# Predicted effects of sequence changes in an antibody Fv against a PilZ domain-containing protein

The target is a PilZ domain-containing protein from Qipengyuania; the sequence shown may be one domain of it.

Target: MTLQQRTFDRAASNLVIDCIVLRRRERAILCDISASGCRMELFDGFVQLGSTIIFELDERLAFAGEVVWTRGGEAGVQFTKPLPASIMTALEM

Starting antibody Fv, heavy and light chains: VH: EVKLHQSGAELVNPGASVKISCKAPGYTSSNFRMEWVKQRPGHGLEWIGEIYTGDGETNYNEKFKDKATFTADTSSNTAYMQLSSLTSDDSAVYYCAKNLKGYWGQGTTVTVSS VL: DIELTQSPSSMYASLGERVTITCKASQDVDQKLNWFQQKPGKSPKTLIYHANILADGVPSRFSGSGSGQDYSLIISSLEFEDMGIYYCLQGYDYPYTFGGGTKLELK

Here is the predicted structure of the unmutated complex.
């Protein structure tokens, strides 16, 4: 198994990902990703408390969460269920 | 391509007020942060504050809290900044920017006459 | 307020040269740091946000790096269209603040 070189920024904090918010396709920046949640910010717009967000890694890998807090344009997201190993591996976590 | 359109230049007397508009295209999200920025020669760029167009929440730089007032009209995707009690120090170019992420207006020059 | 100190305040550089502009924050800004380019008479144009994410339509010769208090904008091979003034901005804590700018001129 080849070990991938990781950097703090790519593995831990600034992931650009597609998502669906209120039936609109958006781009988001995710950081502080764990199995249970993350912090996020939209490129265009902002999310509201209680919103459901579907994050899409590719055509077949997606996960969902709910906005549990907001601060400025940043939001905290709790995933509807802990991320499975397949998604954690895809996020290089 | 997203472009913000600001209202035109203003020449005004001291003590007056002006209201600057900033319109986002109708095909973009109507629920966003509009940031306002002041630029004067020799003073660089200053963040004035922001408004969340969806719910009208505002955050002001303390330096401008008694100078600037933000409003928004979500039906027209337009944000407004009113500057009050104008002095020569208020002569500047004022920009709007959507989410601080690259969608800037063209700027509105305000000139306060002596 | 969080102070951002840019270095240098101005510089001359040659075409094809690697250019580095720095921005030092008075406290940790958690990579909530953006870079903008402004040409005379024009609006600022966003280059980098969140320290290292390249904005859409910005040439790949631009990159950003840094964490904590220390951030850099890098132009890997300077082109004549890169002349202008560069600003950093922190979006970590209110009030948001800009650096003083770095004027980049062709040698």
């Amino acid at each position: 198994m080849t070990l991938q070189q990781r950097t703090f920024d790519r593995a831990a904090s600034n992931l650009v990902i597609d998502c669906i918010v209120l039936r609109r396709r958006e781009r988001a920046i995710l950081c502080d990703i764990s199995a249970s949640g993350c912090r996020m910010e939209l490129f265009d717009g902002f999310v509201q408390l209680g919103s459901t967000i579907i994050f899409e890694l590719d055509e077949r890998l997606a996960f969902a969460g709910e906005v549990v807090w907001t601060r400025g344009g940043e939001a905290g997201v709790q995933f509807t269920k802990p991320l499975p190993a397949s998604i954690m591996t895809a996020l290089e976590m | 391509e997203v472009k913000l359109h600001q209202s035109g230049a203003e020449l005004v007397n001291p003590g007056a007020s002006v209201k600057i508009s900033c319109k986002a295209p109708g095909y973009t999200s109507s629920n966003f942060r509009m940031e306002w920025v002041k630029q004067r020669p020799g003073h660089g760029l200053e963040w004035i504050g922001e408004i969340y167009t969806g719910d009208g929440e505002t955050n002001y730089n303390e330096k401008f809290k008694d100078k600037a007032t933000f409003t928004a009209d979500t039906s027209s995707n337009t944000a407004y900044m009113q500057l009050s009690s104008l002095t020569s120090d208020d002569s500047a170019v004022y920009y709007c920017a959507k989410n601080l992420k690259g969608y800037w207006g063209q700027g509105t020059t305000v000139t306060v006459s002596s | 307020d969080i102070e951002l100190t840019q270095s240098p305040s101005s510089m001359y550089a040659s075409l094809g040269e690697r250019v580095t502009i720095t921005c030092k924050a008075s406290q940790d800004v958690d990579q909530k740091l953006n870079w903008f380019q402004q040409k005379p008479g024009k609006s600022p144009k966003t280059l980098i946000y969140h320290a290292n994410i390249l904005a859409d339509g910005v040439p790949s010769r631009f990159s950003g790096s840094g964490s904590g208090q220390d951030y850099s904008l890098i132009i890997s091979s300077l082109e004549f269209e890169d002349m202008g003034i560069y600003y950093c901005l922190q979006g970590y804590d209110y009030p948001y603040t800009f650096g003083g700018g770095t004027k980049l001129e062709l040698k």

Every structure and outcome below is computed by a predictive model, and none has been tested in the laboratory. Residues are numbered sequentially along each chain.

## Trial 1: heavy-chain Y52F + light-chain D30E

With heavy-chain Y52F + light-chain D30E, the design is predicted to bind about as tightly as the start, which remains the current lead. Position 52 lies in CDR-H2 and position 30 in CDR-L1. Neither the start nor the variant settles into a dependable predicted pose, so there are no contacts to compare. Both changes are conservative: phenylalanine keeps the aromatic ring of tyrosine, and glutamate keeps the negative charge of aspartate. That may be why so little moves.

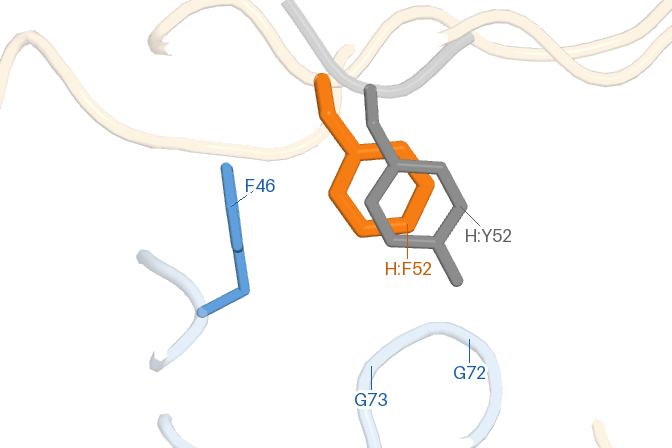
Heavy-chain Y52F near target residues F46, G72 and G73, with the old side chain in gray, the new one in orange and the target's residues in blue. Throughout, dashed lines are the polar contacts of just the one model drawn; the text goes by what most predictions agree on, which may be fewer bonds.

## Trial 2: light-chain Y49N + light-chain D56A

Light-chain Y49N + D56A, made in the starting design, also leaves predicted binding about level, and the start stays the current lead. Position 49 is a framework residue next to CDR-L2, and position 56 is within that loop. The start offers no reliable contacts for comparison. In the variant, N49 makes only slight contact with the target's F43, and A56 has no steady partner. Alanine carries no charge and little bulk, so it probably has little to offer here.

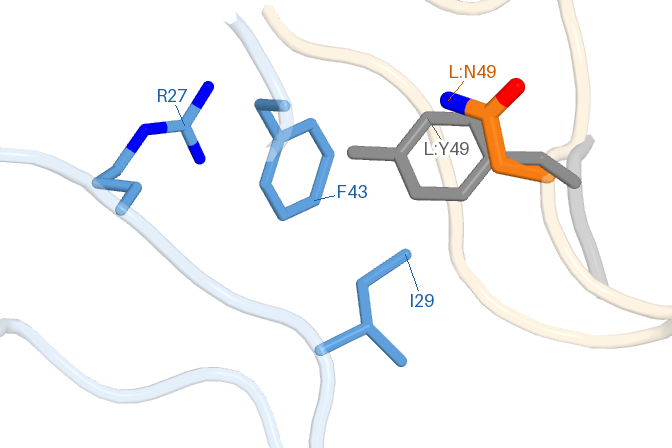
Light-chain Y49N near target residues R27, I29 and F43.

## Trial 3: heavy-chain R33D + heavy-chain K101Y

Heavy-chain R33D + K101Y is predicted to bind more weakly than the start, so the current lead does not change. R33 sits in CDR-H1 and K101 in CDR-H3. Both changes remove a positive charge, and R33D puts a negative one in its place. Lost attraction to acidic target residues is a possible reason, but no trustworthy pose exists on either side of the comparison to confirm it. The pair also cannot be divided into separate effects.

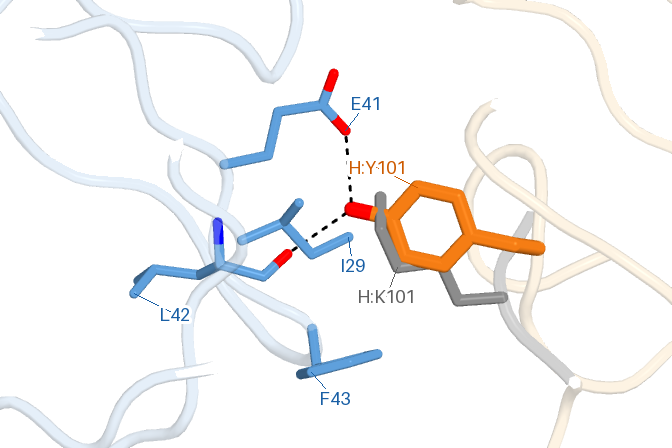
Heavy-chain K101Y near target residues I29, E41, L42 and F43.

## Trial 4: heavy-chain F32L + light-chain D30E

Heavy-chain F32L + light-chain D30E is predicted to bind more tightly than the start and becomes the current lead. A usable pose now appears. In CDR-H1, L32 makes slight contact with the target's D44. In CDR-L1, E30 forms a salt bridge with the target's R39, a natural match of opposite charges that may contribute to the gain. Still, D30E brought no improvement alongside Y52F in trial 1, so the credit stays with the pair.

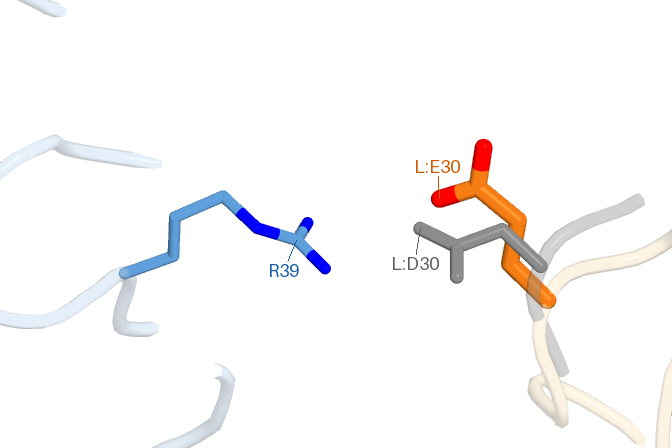
Light-chain D30E near target residue R39.

## Trial 5: light-chain Y49N

Placed alone in the current lead, light-chain Y49N is predicted to bind more weakly, and it is not carried forward. In the lead, the framework residue Y49 rests against the target's I29 and F43. With asparagine there, the model no longer finds a dependable pose. Asparagine is smaller and more polar than tyrosine, so it probably covers these two hydrophobic residues less well in this setting.

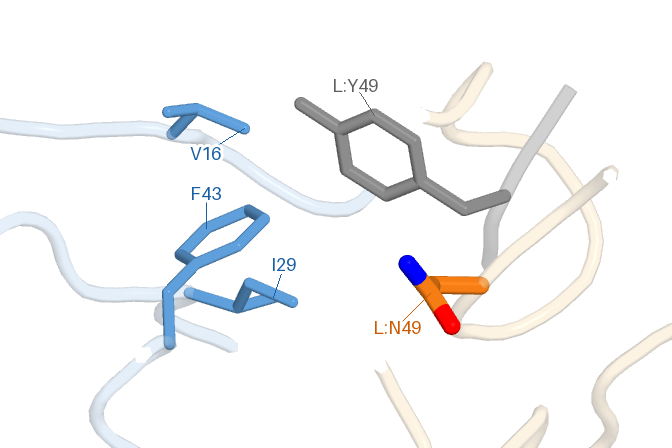
Light-chain Y49N near target residues V16, I29 and F43.

## Trial 6: heavy-chain R33P

Heavy-chain R33P, a single change in CDR-H1, is predicted to bind far more weakly than the current lead, which stays in place. R33 forms a salt bridge with the target's E41. Proline has no charge with which to replace it, and the predicted pose is lost. The missing charge pair is the likeliest reason, though proline also restricts the backbone and could disturb the loop itself.

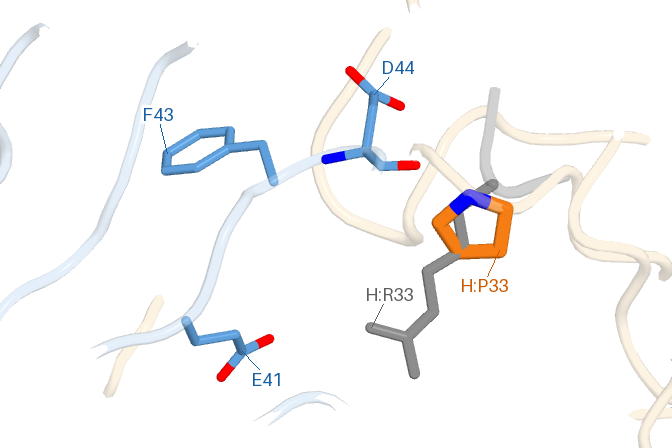
Heavy-chain R33P, laid onto the earlier design's pose, near target residues E41, F43 and D44.

## Trial 7: heavy-chain K98A + light-chain Y49W

The combination of heavy-chain K98A + light-chain Y49W is predicted to bind far more weakly, so the current lead is kept. In CDR-H3, K98 forms a salt bridge with the target's D44, which alanine cannot make. On the light chain, Y49 lies against I29 and F43 of the target, and tryptophan is a bulkier aromatic in its place. The variant has no reliable pose. Loss of the lysine's charge is a plausible cause, but the larger ring may matter too, and the pair does not separate them.

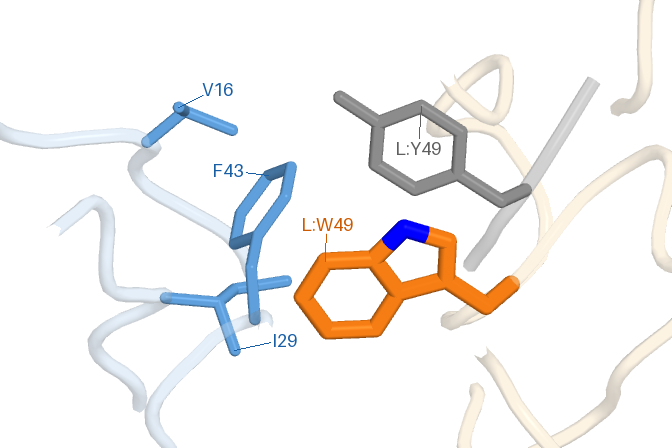
Light-chain Y49W near target residues V16, I29 and F43.

## Trial 8: light-chain Y49H

Light-chain Y49H, tried alone, is predicted to bind far more weakly than the current lead, which is retained. The tyrosine's contacts with the target's I29 and F43 are again replaced by no dependable placement. Histidine keeps an aromatic ring, but it is smaller and more polar than tyrosine, so it is probably a poorer partner for two hydrophobic residues. In this version of the interface, an aromatic ring alone does not appear to be enough.

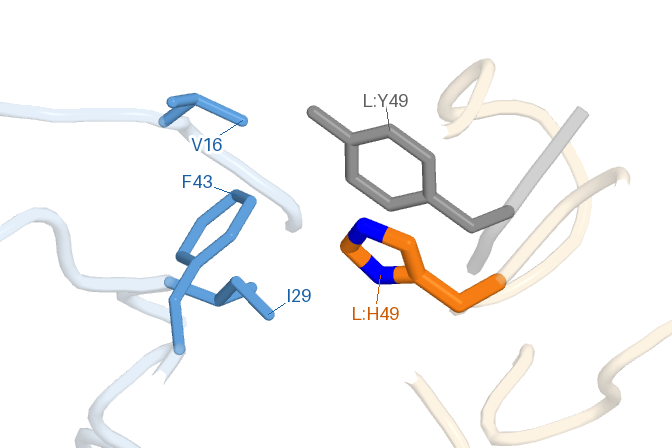
Light-chain Y49H near target residues V16, I29 and F43.

## Trial 9: heavy-chain K101E + light-chain N52H

Heavy-chain K101E + light-chain N52H is predicted to bind more weakly, and the current lead stands. K101, in CDR-H3, touches the target's I29 and F43 and forms a salt bridge with E41. Glutamate reverses the charge, so it would probably be repelled by E41 where lysine is attracted. In CDR-L2, N52 makes only slight contact with the target's N14. Neither new residue has a reliable position, and the share owed to N52H is unknown.

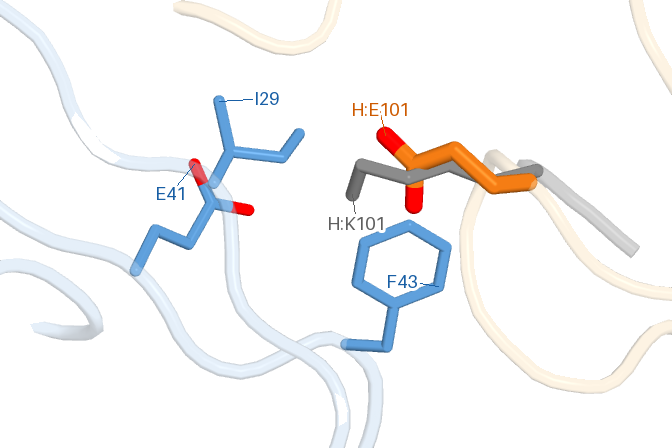
Heavy-chain K101E, laid onto the earlier design's pose, near target residues I29, E41 and F43.

## Trial 10: heavy-chain N31T + heavy-chain L32P

Heavy-chain N31T + L32P, neighbors in CDR-H1, leaves predicted binding about the same, so the current lead is unchanged. N31 has slight contact with the target's D44, G45 and F46; T31 lies against F46 and its side chain hydrogen-bonds to that residue's backbone. P32, like L32, touches D44 lightly, and now G45 as well. In CDR-H3, L100 gains contact with E41 and F43, while N99 loses F43. K101 moves to D44, giving up I29 and its salt bridge with E41. These gains and losses may roughly cancel.

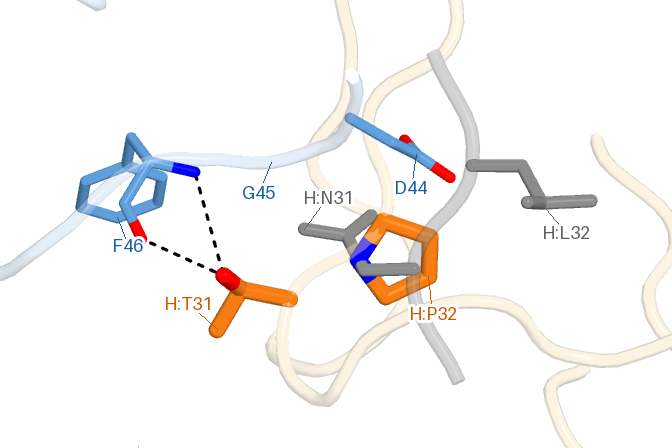
Heavy-chain N31T and L32P near target residues D44, G45 and F46.

## Trial 11: heavy-chain L32A

Heavy-chain L32A is predicted to bind more weakly than the current lead and is set aside. L32 makes only slight contact with the target's D44, and A32 has no dependable pose. Alanine is smaller and fills less space, which may hurt, but so light a contact does not fully explain the drop.

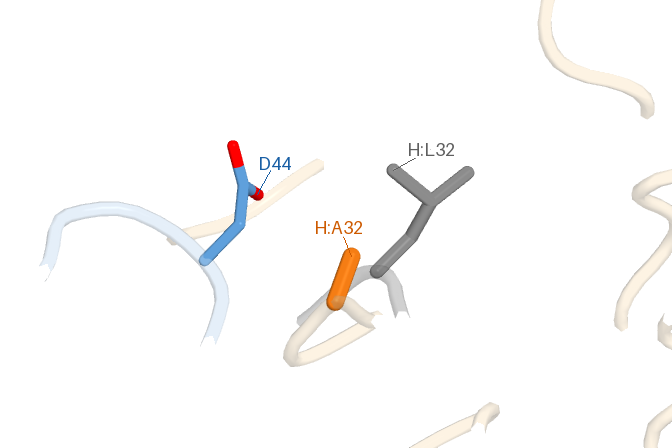
Heavy-chain L32A, laid onto the earlier design's pose, near target residue D44.

## Trial 12: heavy-chain N99R + light-chain I53V

Heavy-chain N99R + light-chain I53V is predicted to bind far more tightly and becomes the current lead. In CDR-H3, N99 touches the target's F43 and hydrogen-bonds to D44, whereas R99 makes only slight contact with E41. In CDR-L2, V53 sits more firmly against N14 than I53 does, but loses a slight contact with V16. Elsewhere, L100 gains E41 and F43, and K101 exchanges I29 and its E41 salt bridge for contact with D44. Light-chain Y49 lets go of F43.

An added positive charge near acidic E41 may help, but the contacts do not account for so large a gain, and the two changes cannot be credited separately.

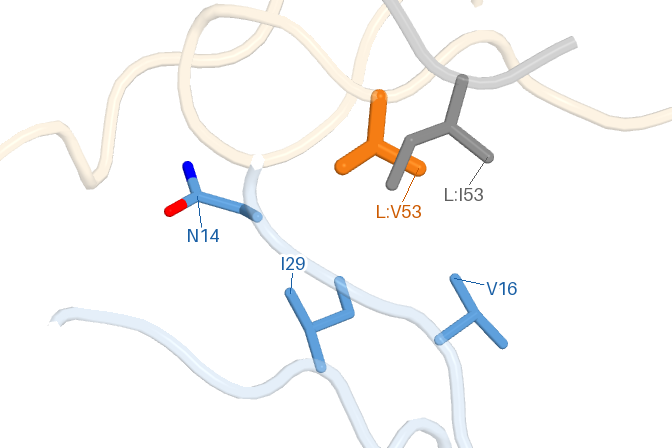
Light-chain I53V near target residues N14, V16 and I29.

## Trial 13: light-chain Y49N

Light-chain Y49N, now made in the new lead, is predicted to bind more tightly and is carried forward as the current lead. Here Y49 touches only the target's I29, and N49 keeps that contact. Because the contact with F43 is already gone, giving up the larger ring probably costs less than it does in trial 5. New contacts also form elsewhere: the side chain of heavy-chain N31 hydrogen-bonds to the backbone of F46 and rests against that residue, and light-chain H50 meets E41.

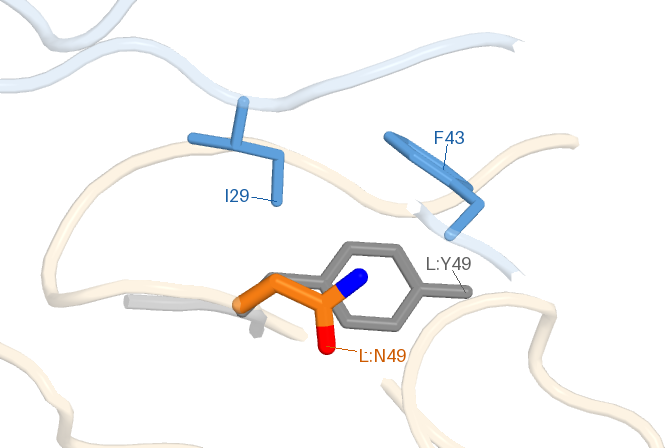
Light-chain Y49N near target residues I29 and F43.

## Trial 14: heavy-chain L32P + light-chain E30S

Heavy-chain L32P + light-chain E30S is predicted to bind about as tightly as the current lead, which remains. P32 keeps the slight contact with the target's D44 and adds one with G45. S30 retains the backbone hydrogen bond to R39 but loses the salt bridge. It also removes a negative charge that sat close to the target's E74, so the charge effects may partly offset. Heavy-chain N31 loses its contacts with F46, while new hydrogen bonds link heavy-chain T28 to R24, heavy-chain S29 to D44 and light-chain N52 to A12.

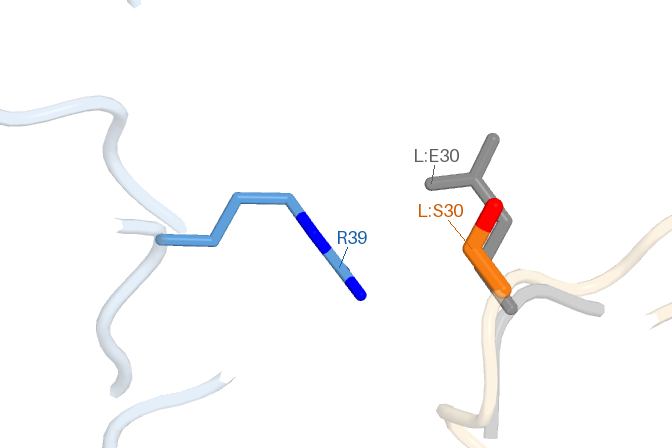
Light-chain E30S near target residue R39.

## Trial 15: heavy-chain Y52N + light-chain Y94F

Heavy-chain Y52N + light-chain Y94F makes no clear difference to predicted binding, and the current lead is kept. In CDR-H2, Y52 lies against the target's G45 and F46; N52 keeps only F46. In CDR-L3, F94 touches G72 just as Y94 does, as expected when the aromatic ring is preserved. Heavy-chain R33 and E50 gain contact with F46 and light-chain N52 with S13, while heavy-chain N31 no longer rests against F46. These shifts may compensate for the smaller residue at 52.

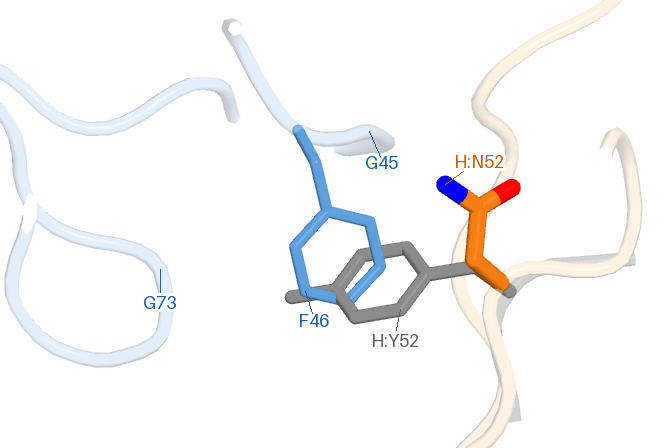
Heavy-chain Y52N near target residues G45, F46 and G73.

## The overall best design

The best design is the one from trial 13, predicted to bind far more tightly than the start. It carries heavy-chain F32L + N99R and light-chain D30E + Y49N + I53V.

Final antibody Fv, heavy and light chains: VH: EVKLHQSGAELVNPGASVKISCKAPGYTSSNLRMEWVKQRPGHGLEWIGEIYTGDGETNYNEKFKDKATFTADTSSNTAYMQLSSLTSDDSAVYYCAKRLKGYWGQGTTVTVSS VL: DIELTQSPSSMYASLGERVTITCKASQDVEQKLNWFQQKPGKSPKTLINHANVLADGVPSRFSGSGSGQDYSLIISSLEFEDMGIYYCLQGYDYPYTFGGGTKLELK

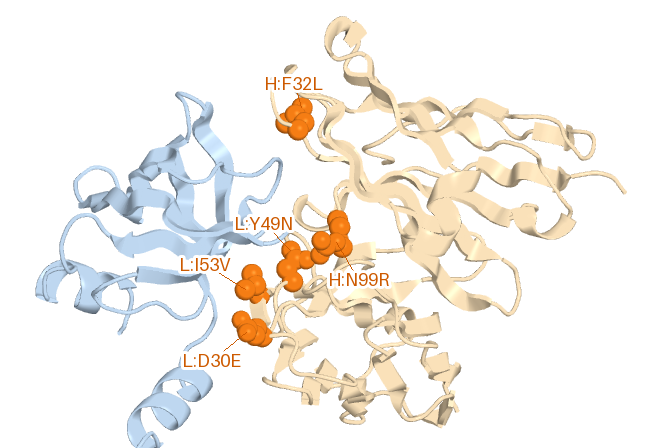
The whole final complex, with the target in pale blue, the binder in pale orange and the side chains that differ from the start as orange spheres.

## What this target wants from a binder

The predictions favor positive charge on the heavy chain facing the target's acidic E41 and D44. R33 pairs with E41 and K98 with D44, while K101 lies against F43 and D44. Replacing R33 with proline alone is predicted to be very costly. The losses at K98 and K101 came in pairs, so those lessons are less certain, but neutral or negative replacements there are best avoided.

On the light chain, the favored pattern is mixed. K32 pairs with the target's E41, D56 with R27 and D93 with R71. E30 pairs with R39 but sits near E74, and serine there, tested alongside another change, cost nothing clear. Around N14, small or polar residues such as N52 and V53 fit the predicted surface.

Position 49 depends on its surroundings: asparagine is unfavorable while tyrosine covers both I29 and F43, yet favorable once F43 has been released. Histidine, and tryptophan in a pair, fared badly in the earlier setting and were not retried. At heavy-chain 32, leucine is favored over alanine, and proline is tolerated in the pairs tried. Heavy-chain 52 and light-chain 94 accept the paired changes tested.

Heavy-chain L100 and light-chain H50 and Y92 also make contacts in the final model, but they were never varied, so their importance is only inferred.